# Substitutions in a nanobody against a PepSY domain-containing protein

Target, a PepSY domain-containing protein from unclassified Hyphomicrobiales: MQTQCATVFMMCAVSLAGFPDSSIAQQETCLSSNETREAVADKRAISPTAALRAARTSASGETLRARLCVHNGDLIYWVTLLTRSGKVGRVMVNAADGQVLEVR

Starting nanobody, numbered sequentially along its chain: QVQLQESGGGLVQAGGSLRLSCAASGSISRILFTGWYRQAPGKEREFVAGILRSGLTLYADSVKGRFTISRDNAKNTVYLQMNSLKPEDTAVYYCAVLLGPDDSKPTYYPPEELYWGQGTQVTVSS

Here is the predicted structure of the unmutated complex.
Amino acid sequence: MQTQCATVFMMCAVSLAGFPDSSIAQQETCLSSNETREAVADKRAISPTAALRAARTSASGETLRARLCVHNGDLIYWVTLLTRSGKVGRVMVNAADGQVLEVR
Amino acid sequence: QVQLQESGGGLVQAGGSLRLSCAASGSISRILFTGWYRQAPGKEREFVAGILRSGLTLYADSVKGRFTISRDNAKNTVYLQMNSLKPEDTAVYYCAVLLGPDDSKPTYYPPEELYWGQGTQVTVSS
Repeated sequence: MQTQCATVFMMCAVSLAGFPDSSIAQQETCLSSNETREAVADKRAISPTAALRAARTSASGETLRARLCVHNGDLIYWVTLLTRSGKVGRVMVNAADGQVLEVR
Repeated sequence: QVQLQESGGGLVQAGGSLRLSCAASGSISRILFTGWYRQAPGKEREFVAGILRSGLTLYADSVKGRFTISRDNAKNTVYLQMNSLKPEDTAVYYCAVLLGPDDSKPTYYPPEELYWGQGTQVTVSS
């Protein structure tokens, strides 16, 4: 006894596959000031002040600003500083523990 | 976006004085640092003097005591007063600002950019 009575001829596979969001996802995205406050309050990141202090131990100059960013899926701070020779430098700080990861 | 207008360059005898001006317009609330740099023919661009948003001033050793940087916030203008000029001060002088991004929204790295003026010639004759 065959129960197969209906054949659907429509091969309209509407593929609403999400667009590949792109290779720009490989770029570092920096959080807003509100998102940064939330990350610190949730203890997902050290404070921007702590990041500035960590950067000062590894590079000479005047620290200007710390921005919380995503780098390879991890939270990091980019700290911007000005050297005594007037050049803009940057220090990457691990946002979880304050370790200096890179000086540019 | 920031636009910079430098002025005040020219020809002056050794021992003389000039005052350079850098007037900023546009997104000026995001300026973190304003600096003067100079480049003589055949040489690399070098730092001269700068002023941070906090008011902290920095000077290259070669100009300390002779040059003074100041800021007029009402006019959004940074000045470089150059006294006791020497032939060695002859160069194109550039104003530059470090502009921070708007952090009310997520942004892409790098978050700060250095913007340059067109430059103004200073020539010190002996």

All structures and binding outcomes here are computed predictions, not laboratory measurements.

## Step 1: F33M/D103W

What happens with methionine in the binder's CDR1 loop and tryptophan in its CDR3 loop?

Prediction: The pair ranks far worse than the starting design, which remains the incumbent. M33 still touches target L82. W103 lies against target L31, S32 and R67, but gives up a salt bridge to target R65 and a backbone hydrogen bond to S33. Backbone bonds to target E28 and C30 also disappear, suggesting a displaced CDR3.

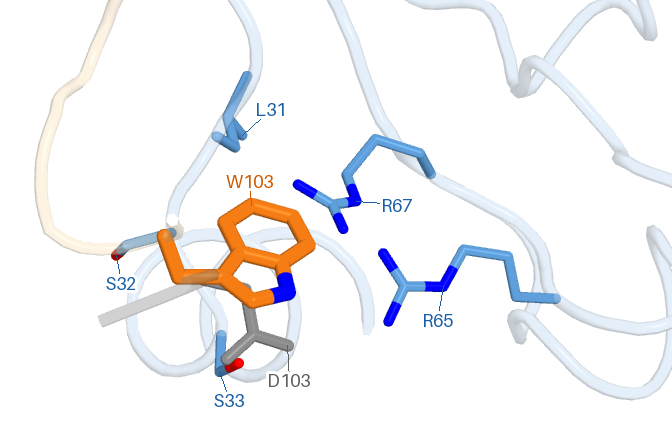
D103W near target S33, R65 and R67, with the old side chain gray, the new one orange and target residues blue. The close-ups each come from a single predicted structure, whose polar contacts are dashed; the text goes by what most predictions agree on, which may be fewer bonds.

## Step 2: Y109I/E112Y

How do isoleucine and tyrosine fare further along CDR3?

Prediction: They underperform heavily in silico. I109 loses tyrosine's contacts with target W78 and R90 and its backbone bond to E28. Y112 touches target T80 and R90 but cannot replace glutamate's salt bridge to R65. Either substitution could be responsible.

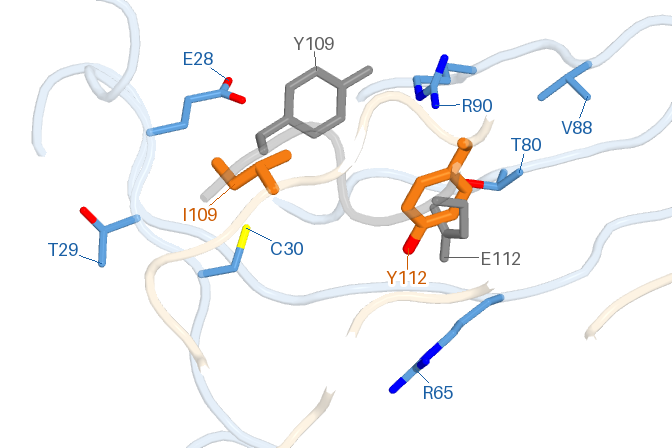
Y109I/E112Y with target E28, C30, R65, T80 and R90.

## Step 3: T107S/L114F

What if one CDR3 side chain shrinks and another becomes aromatic?

Prediction: This design ranks better and becomes the incumbent. S107 keeps the backbone bond to target C30, though not the hydrogen bond to R67. F114 reaches target V88, whereas leucine has no lasting contact. That hydrophobic contact may help, as may binder K64 no longer sitting near the like-charged target R84.

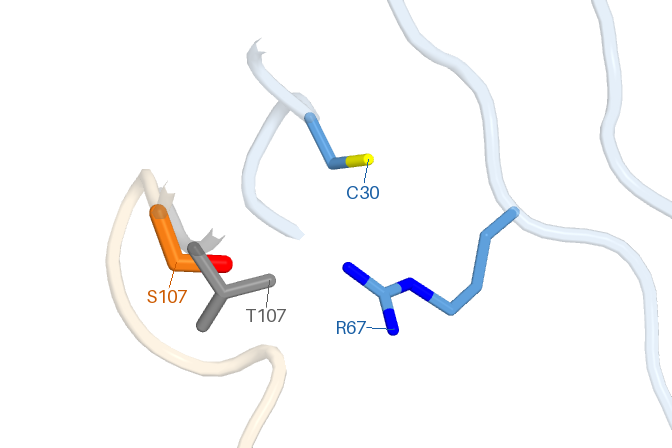
T107S beside target C30 and R67.

## Step 4: P101D

What does exchanging a CDR3 proline for aspartate do?

Prediction: P101D outperforms the incumbent in silico and is kept. Proline merely rests against target R65 and R67, while aspartate forms salt bridges with both, plausibly suiting this positively charged strand. Target R65 also gains a bridge to binder E112 while losing its bridge to binder D103.

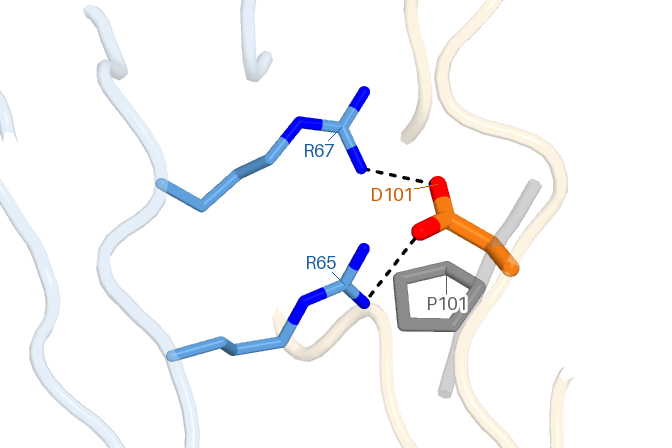
P101D beside target R65 and R67.

## Step 5: S107Q/E112H

How does CDR3 respond to glutamine and histidine?

Prediction: The variant ranks far worse. Q107 preserves the backbone bond to target C30. H112 still hydrogen-bonds to target T80 but lacks the salt bridges to R65 and R90, making the missing negative charge a likely cause.

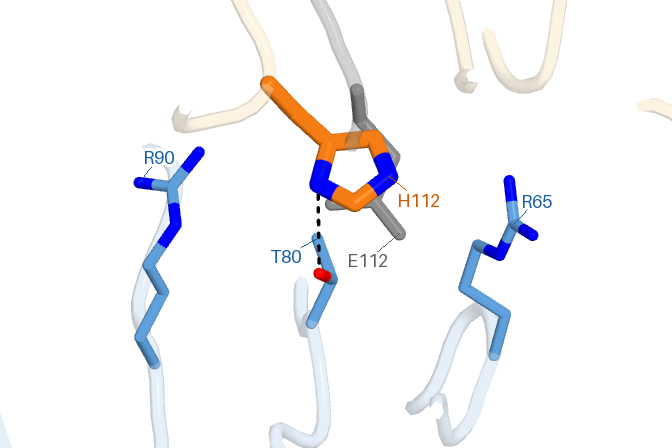
E112H among target R65, T80 and R90.

## Step 6: L56K/G100M

What follows from lysine in CDR2 and methionine in CDR3?

Prediction: The ranking is about unchanged, and the incumbent stays. K56 adds a salt bridge to target E62, and M100 makes fuller contact with target R65 than glycine does. The contacts do not explain why these additions bring no gain.

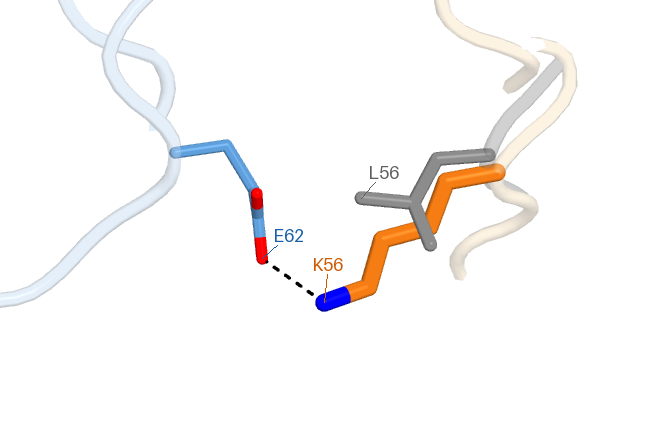
L56K next to target E62.

## Step 7: L32F

Does an aromatic ring at this CDR1 position matter?

Prediction: L32F underperforms in silico. Leucine only grazes target R65, while phenylalanine presses against it. No contact is lost, so the cause is unclear.

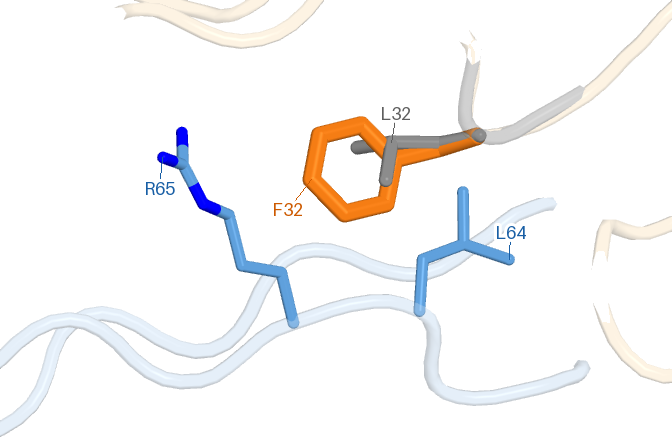
L32F near target L64 and R65.

## Step 8: Y108P/F114M

What if proline and methionine replace two CDR3 aromatics?

Prediction: The pair ranks better, and both substitutions carry forward. Y108 rests on target Q27, whereas P108 only brushes Q27 and E28. M114 maintains contact with target V88, and binder P111 now meets target C30. Proline may stiffen the loop in a useful shape, but neither substitution can be credited alone.

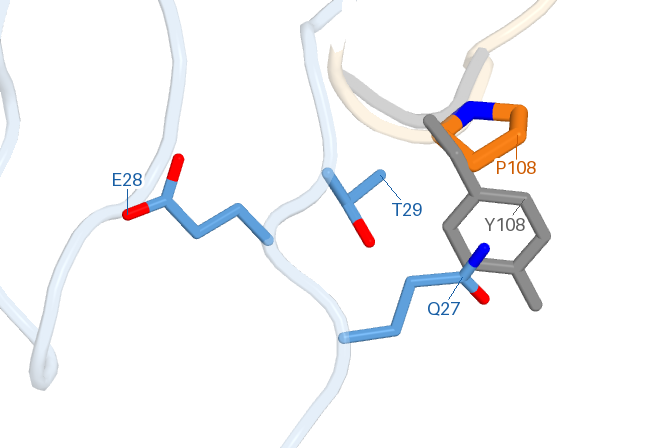
Y108P alongside target Q27, E28 and T29.

## Step 9: M114Y

How does tyrosine compare with the new CDR3 methionine?

Prediction: Tyrosine ranks worse. It keeps the contact with target V88 and adds a hydrogen bond to the backbone of target G86, so the contacts offer no obvious reason. Flexible methionine may simply fit more comfortably.

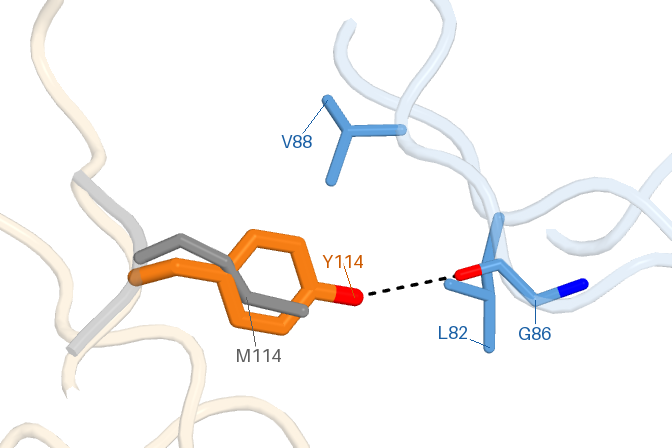
M114Y near target L82, G86 and V88.

## Step 10: P111Q

What is the effect of glutamine in place of this CDR3 proline?

Prediction: The design underperforms by a wide margin in silico. P111 nestles against target C30 and R67, with its backbone bonded to R65; Q111 makes no persistent contact. Binder Y109 also loses its backbone bond to target E28 and its packing against R90, suggesting that proline organizes the surrounding loop.

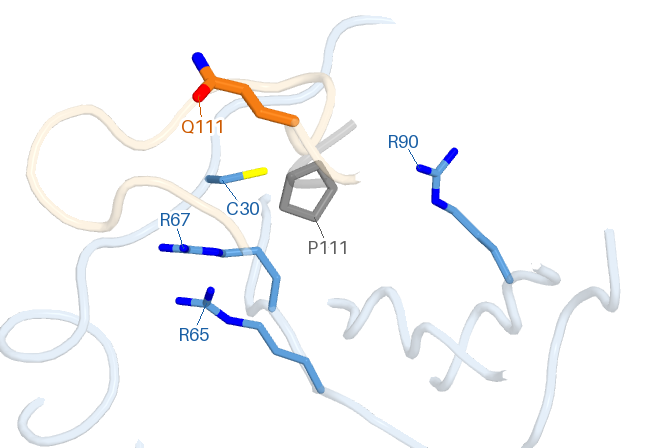
P111Q with target C30, R65, R67 and R90.

## Step 11: F33K/S104Q

Where do lysine in CDR1 and glutamine in CDR3 leave the design?

Prediction: It ranks far worse. In the incumbent, F33 covers target L82 and S104 skims target S32. The variant cannot be placed reliably on the target, so its contacts are unknown. Putting a charge at a hydrophobic contact is one possible cause.

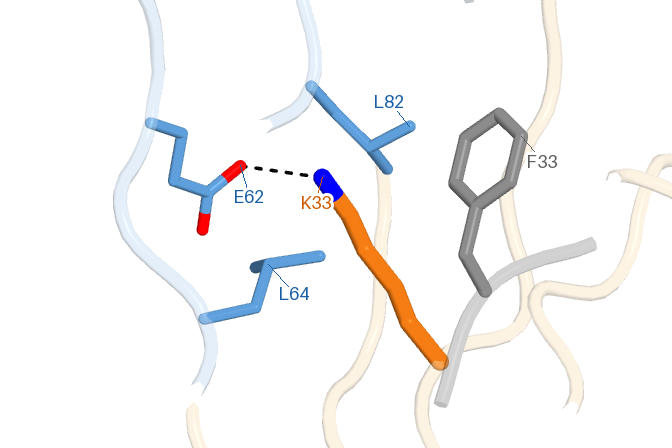
F33K with target E62, L64 and L82.

## Step 12: P106G

What happens when this CDR3 proline becomes glycine?

Prediction: P106G ranks worse. Both residues only lightly touch the target loop around C30 to S32. However, binder Y109 loses its packing against target R90 and its hydrogen bond to R104. Glycine's flexibility may unsettle contacts further along CDR3.

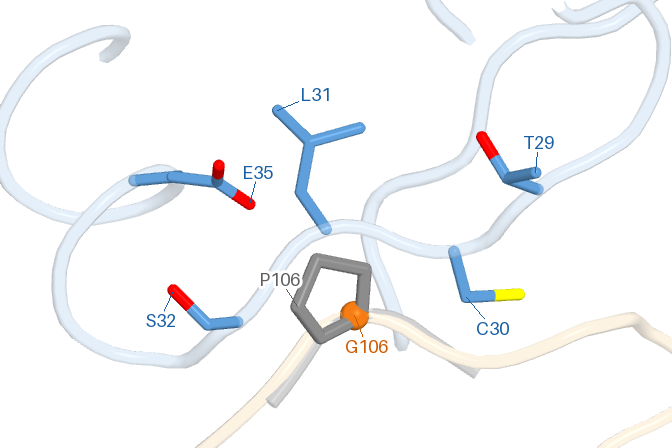
P106G beside target T29, C30, L31, S32 and E35.

## Step 13: S107Q

What does this CDR3 glutamine do on its own?

Prediction: It ranks about level with the incumbent and is not kept. The backbone bond to target C30 survives, while the hydrogen bond that serine now makes to target R67 goes. This points to E112H as the liability in step 5, although the incumbent has since changed.

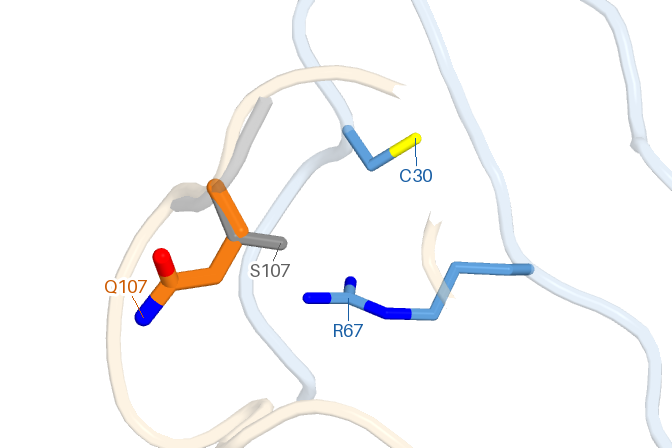
S107Q near target C30 and R67.

## Step 14: S107T

What about restoring the original threonine here?

Prediction: The ranking hardly moves, and serine stays. Again the backbone bond to target C30 persists without the bond to R67, so the side chain seems to matter little. By inference, L114F is the likelier contributor in step 3.

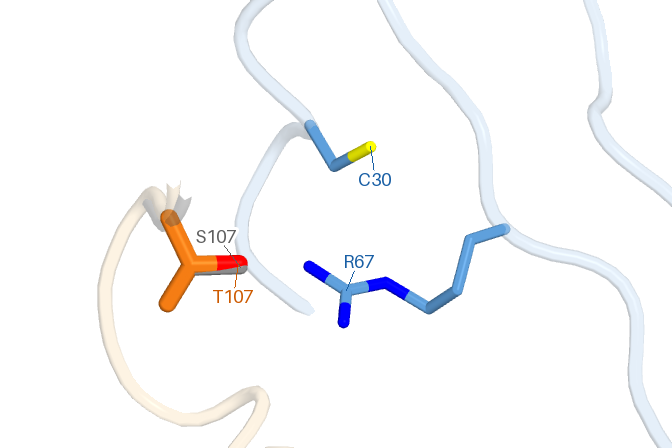
S107T near target C30 and R67.

## Step 15: P108R

How does arginine fare at the neighboring CDR3 position?

Prediction: It underperforms in silico. Like proline, it only grazes target Q27 and E28, forming no salt bridge. Binder P111 loses the contact with target C30 gained in step 8, consistent with P108 shaping the loop.

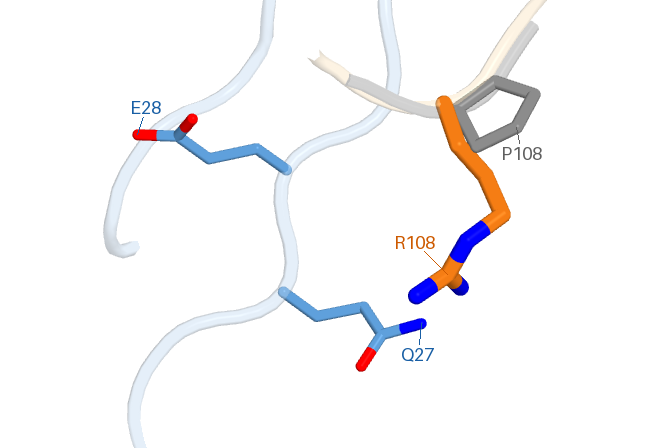
P108R alongside target Q27 and E28.

## Step 16: L56Y/Y109E

What comes of tyrosine in CDR2 together with glutamate in CDR3?

Prediction: The combination ranks far worse. Y56 adds a hydrogen bond to target E62. E109 gives up tyrosine's contacts with target W78, R90 and R104 and brings a negative charge close to target E28, losing the backbone bond there. Repulsion and the missing ring probably both hurt, though neither substitution is tested alone.

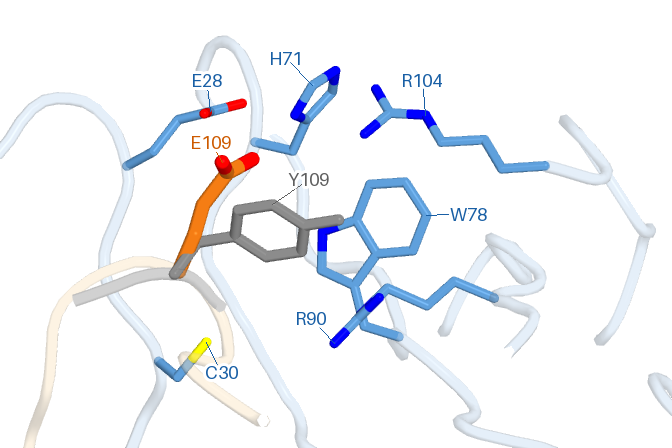
Y109E among target E28, W78, R90 and R104.

## Step 17: L98T

What does a smaller, polar residue do near the start of CDR3?

Prediction: L98T underperforms severely in silico. Threonine still touches target V88, but binder P111 loses contacts with target C30 and R65, and binder Y109 its bond to target R104. New contacts elsewhere apparently do not compensate. Leucine's hydrophobic bulk may support the base of the loop.

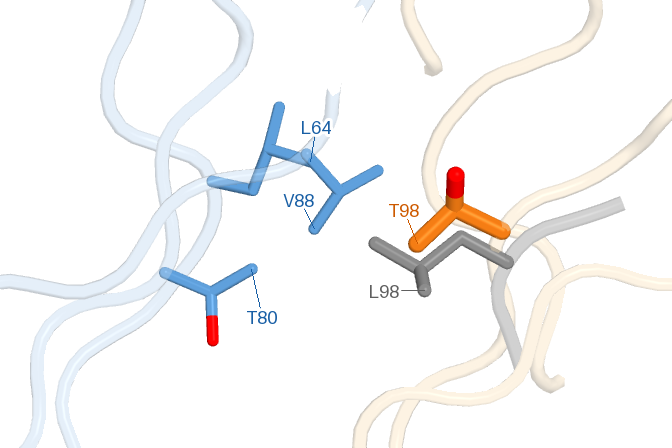
L98T with target L64, T80 and V88.

## Step 18: D101P/S107T

What if these CDR3 positions both revert to their starting residues?

Prediction: The reversion ranks worse. T107 keeps the bonds to target C30 and R67, but P101 forfeits the salt bridges to target R65 and R67. Because S107T alone is about neutral, losing aspartate is the probable cause, even though binder D103 regains its bridge to target R65.

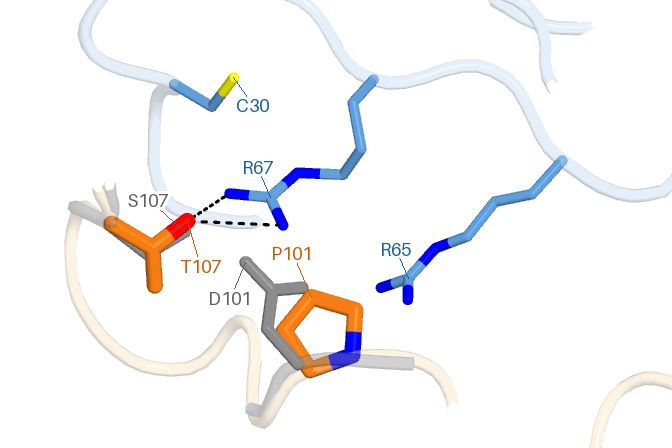
D101P/S107T near target C30, R65 and R67.

## Step 19: S107H/E112W

How do histidine and tryptophan fare in CDR3?

Prediction: Together they underperform in silico. H107 retains the backbone bond to target C30. W112 only brushes target T80, V88 and R90, without glutamate's salt bridges or hydrogen bond to T80. This again suggests a preference for an acid here.

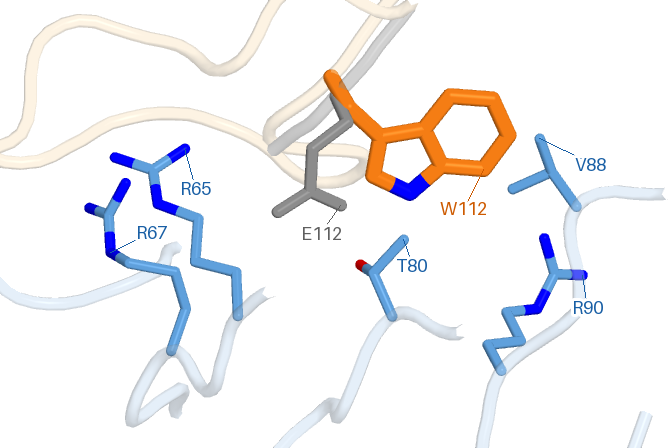
E112W among target R65, T80, V88 and R90.

## The design with P101D/T107S/Y108P/L114M

The incumbent from step 8 is the best overall. It ranks far better than the starting nanobody, and its interface is predicted with confidence.

Final sequence: QVQLQESGGGLVQAGGSLRLSCAASGSISRILFTGWYRQAPGKEREFVAGILRSGLTLYADSVKGRFTISRDNAKNTVYLQMNSLKPEDTAVYYCAVLLGDDDSKPSPYPPEEMYWGQGTQVTVSS

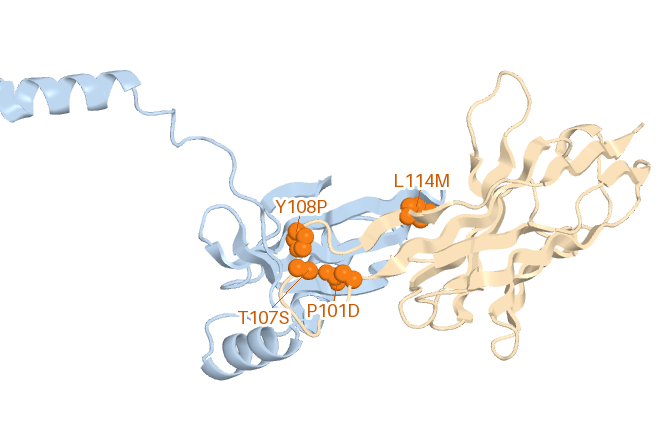
The whole final complex, with the target pale blue, the binder pale orange and side chains that differ from the start as orange spheres.

## What this target wants from a binder

The predictions favor a CDR3 that meets the target's arginines with acids: binder D101 facing target R65 and R67, and binder E112 facing target R65 and R90. They also favor aromatic Y109 against target W78 and R90. Binder prolines 106, 108 and 111 appear to shape the loop so that its backbone can bond to target E28, C30 and S33. Binder position 107 accepts serine, threonine or glutamine.

Hydrophobic side chains suit the target's nonpolar strand residues, with binder L98 and M114 on target V88 and binder F33 on target L82. The binder's framework residues Y37 and F47 also meet the target around G86, but are untested.

The predictions argue against removing those acids or prolines, replacing Y109, putting threonine at binder position 98, or introducing phenylalanine at 32 or tyrosine at 114. An extra contact does not by itself ensure better predicted binding.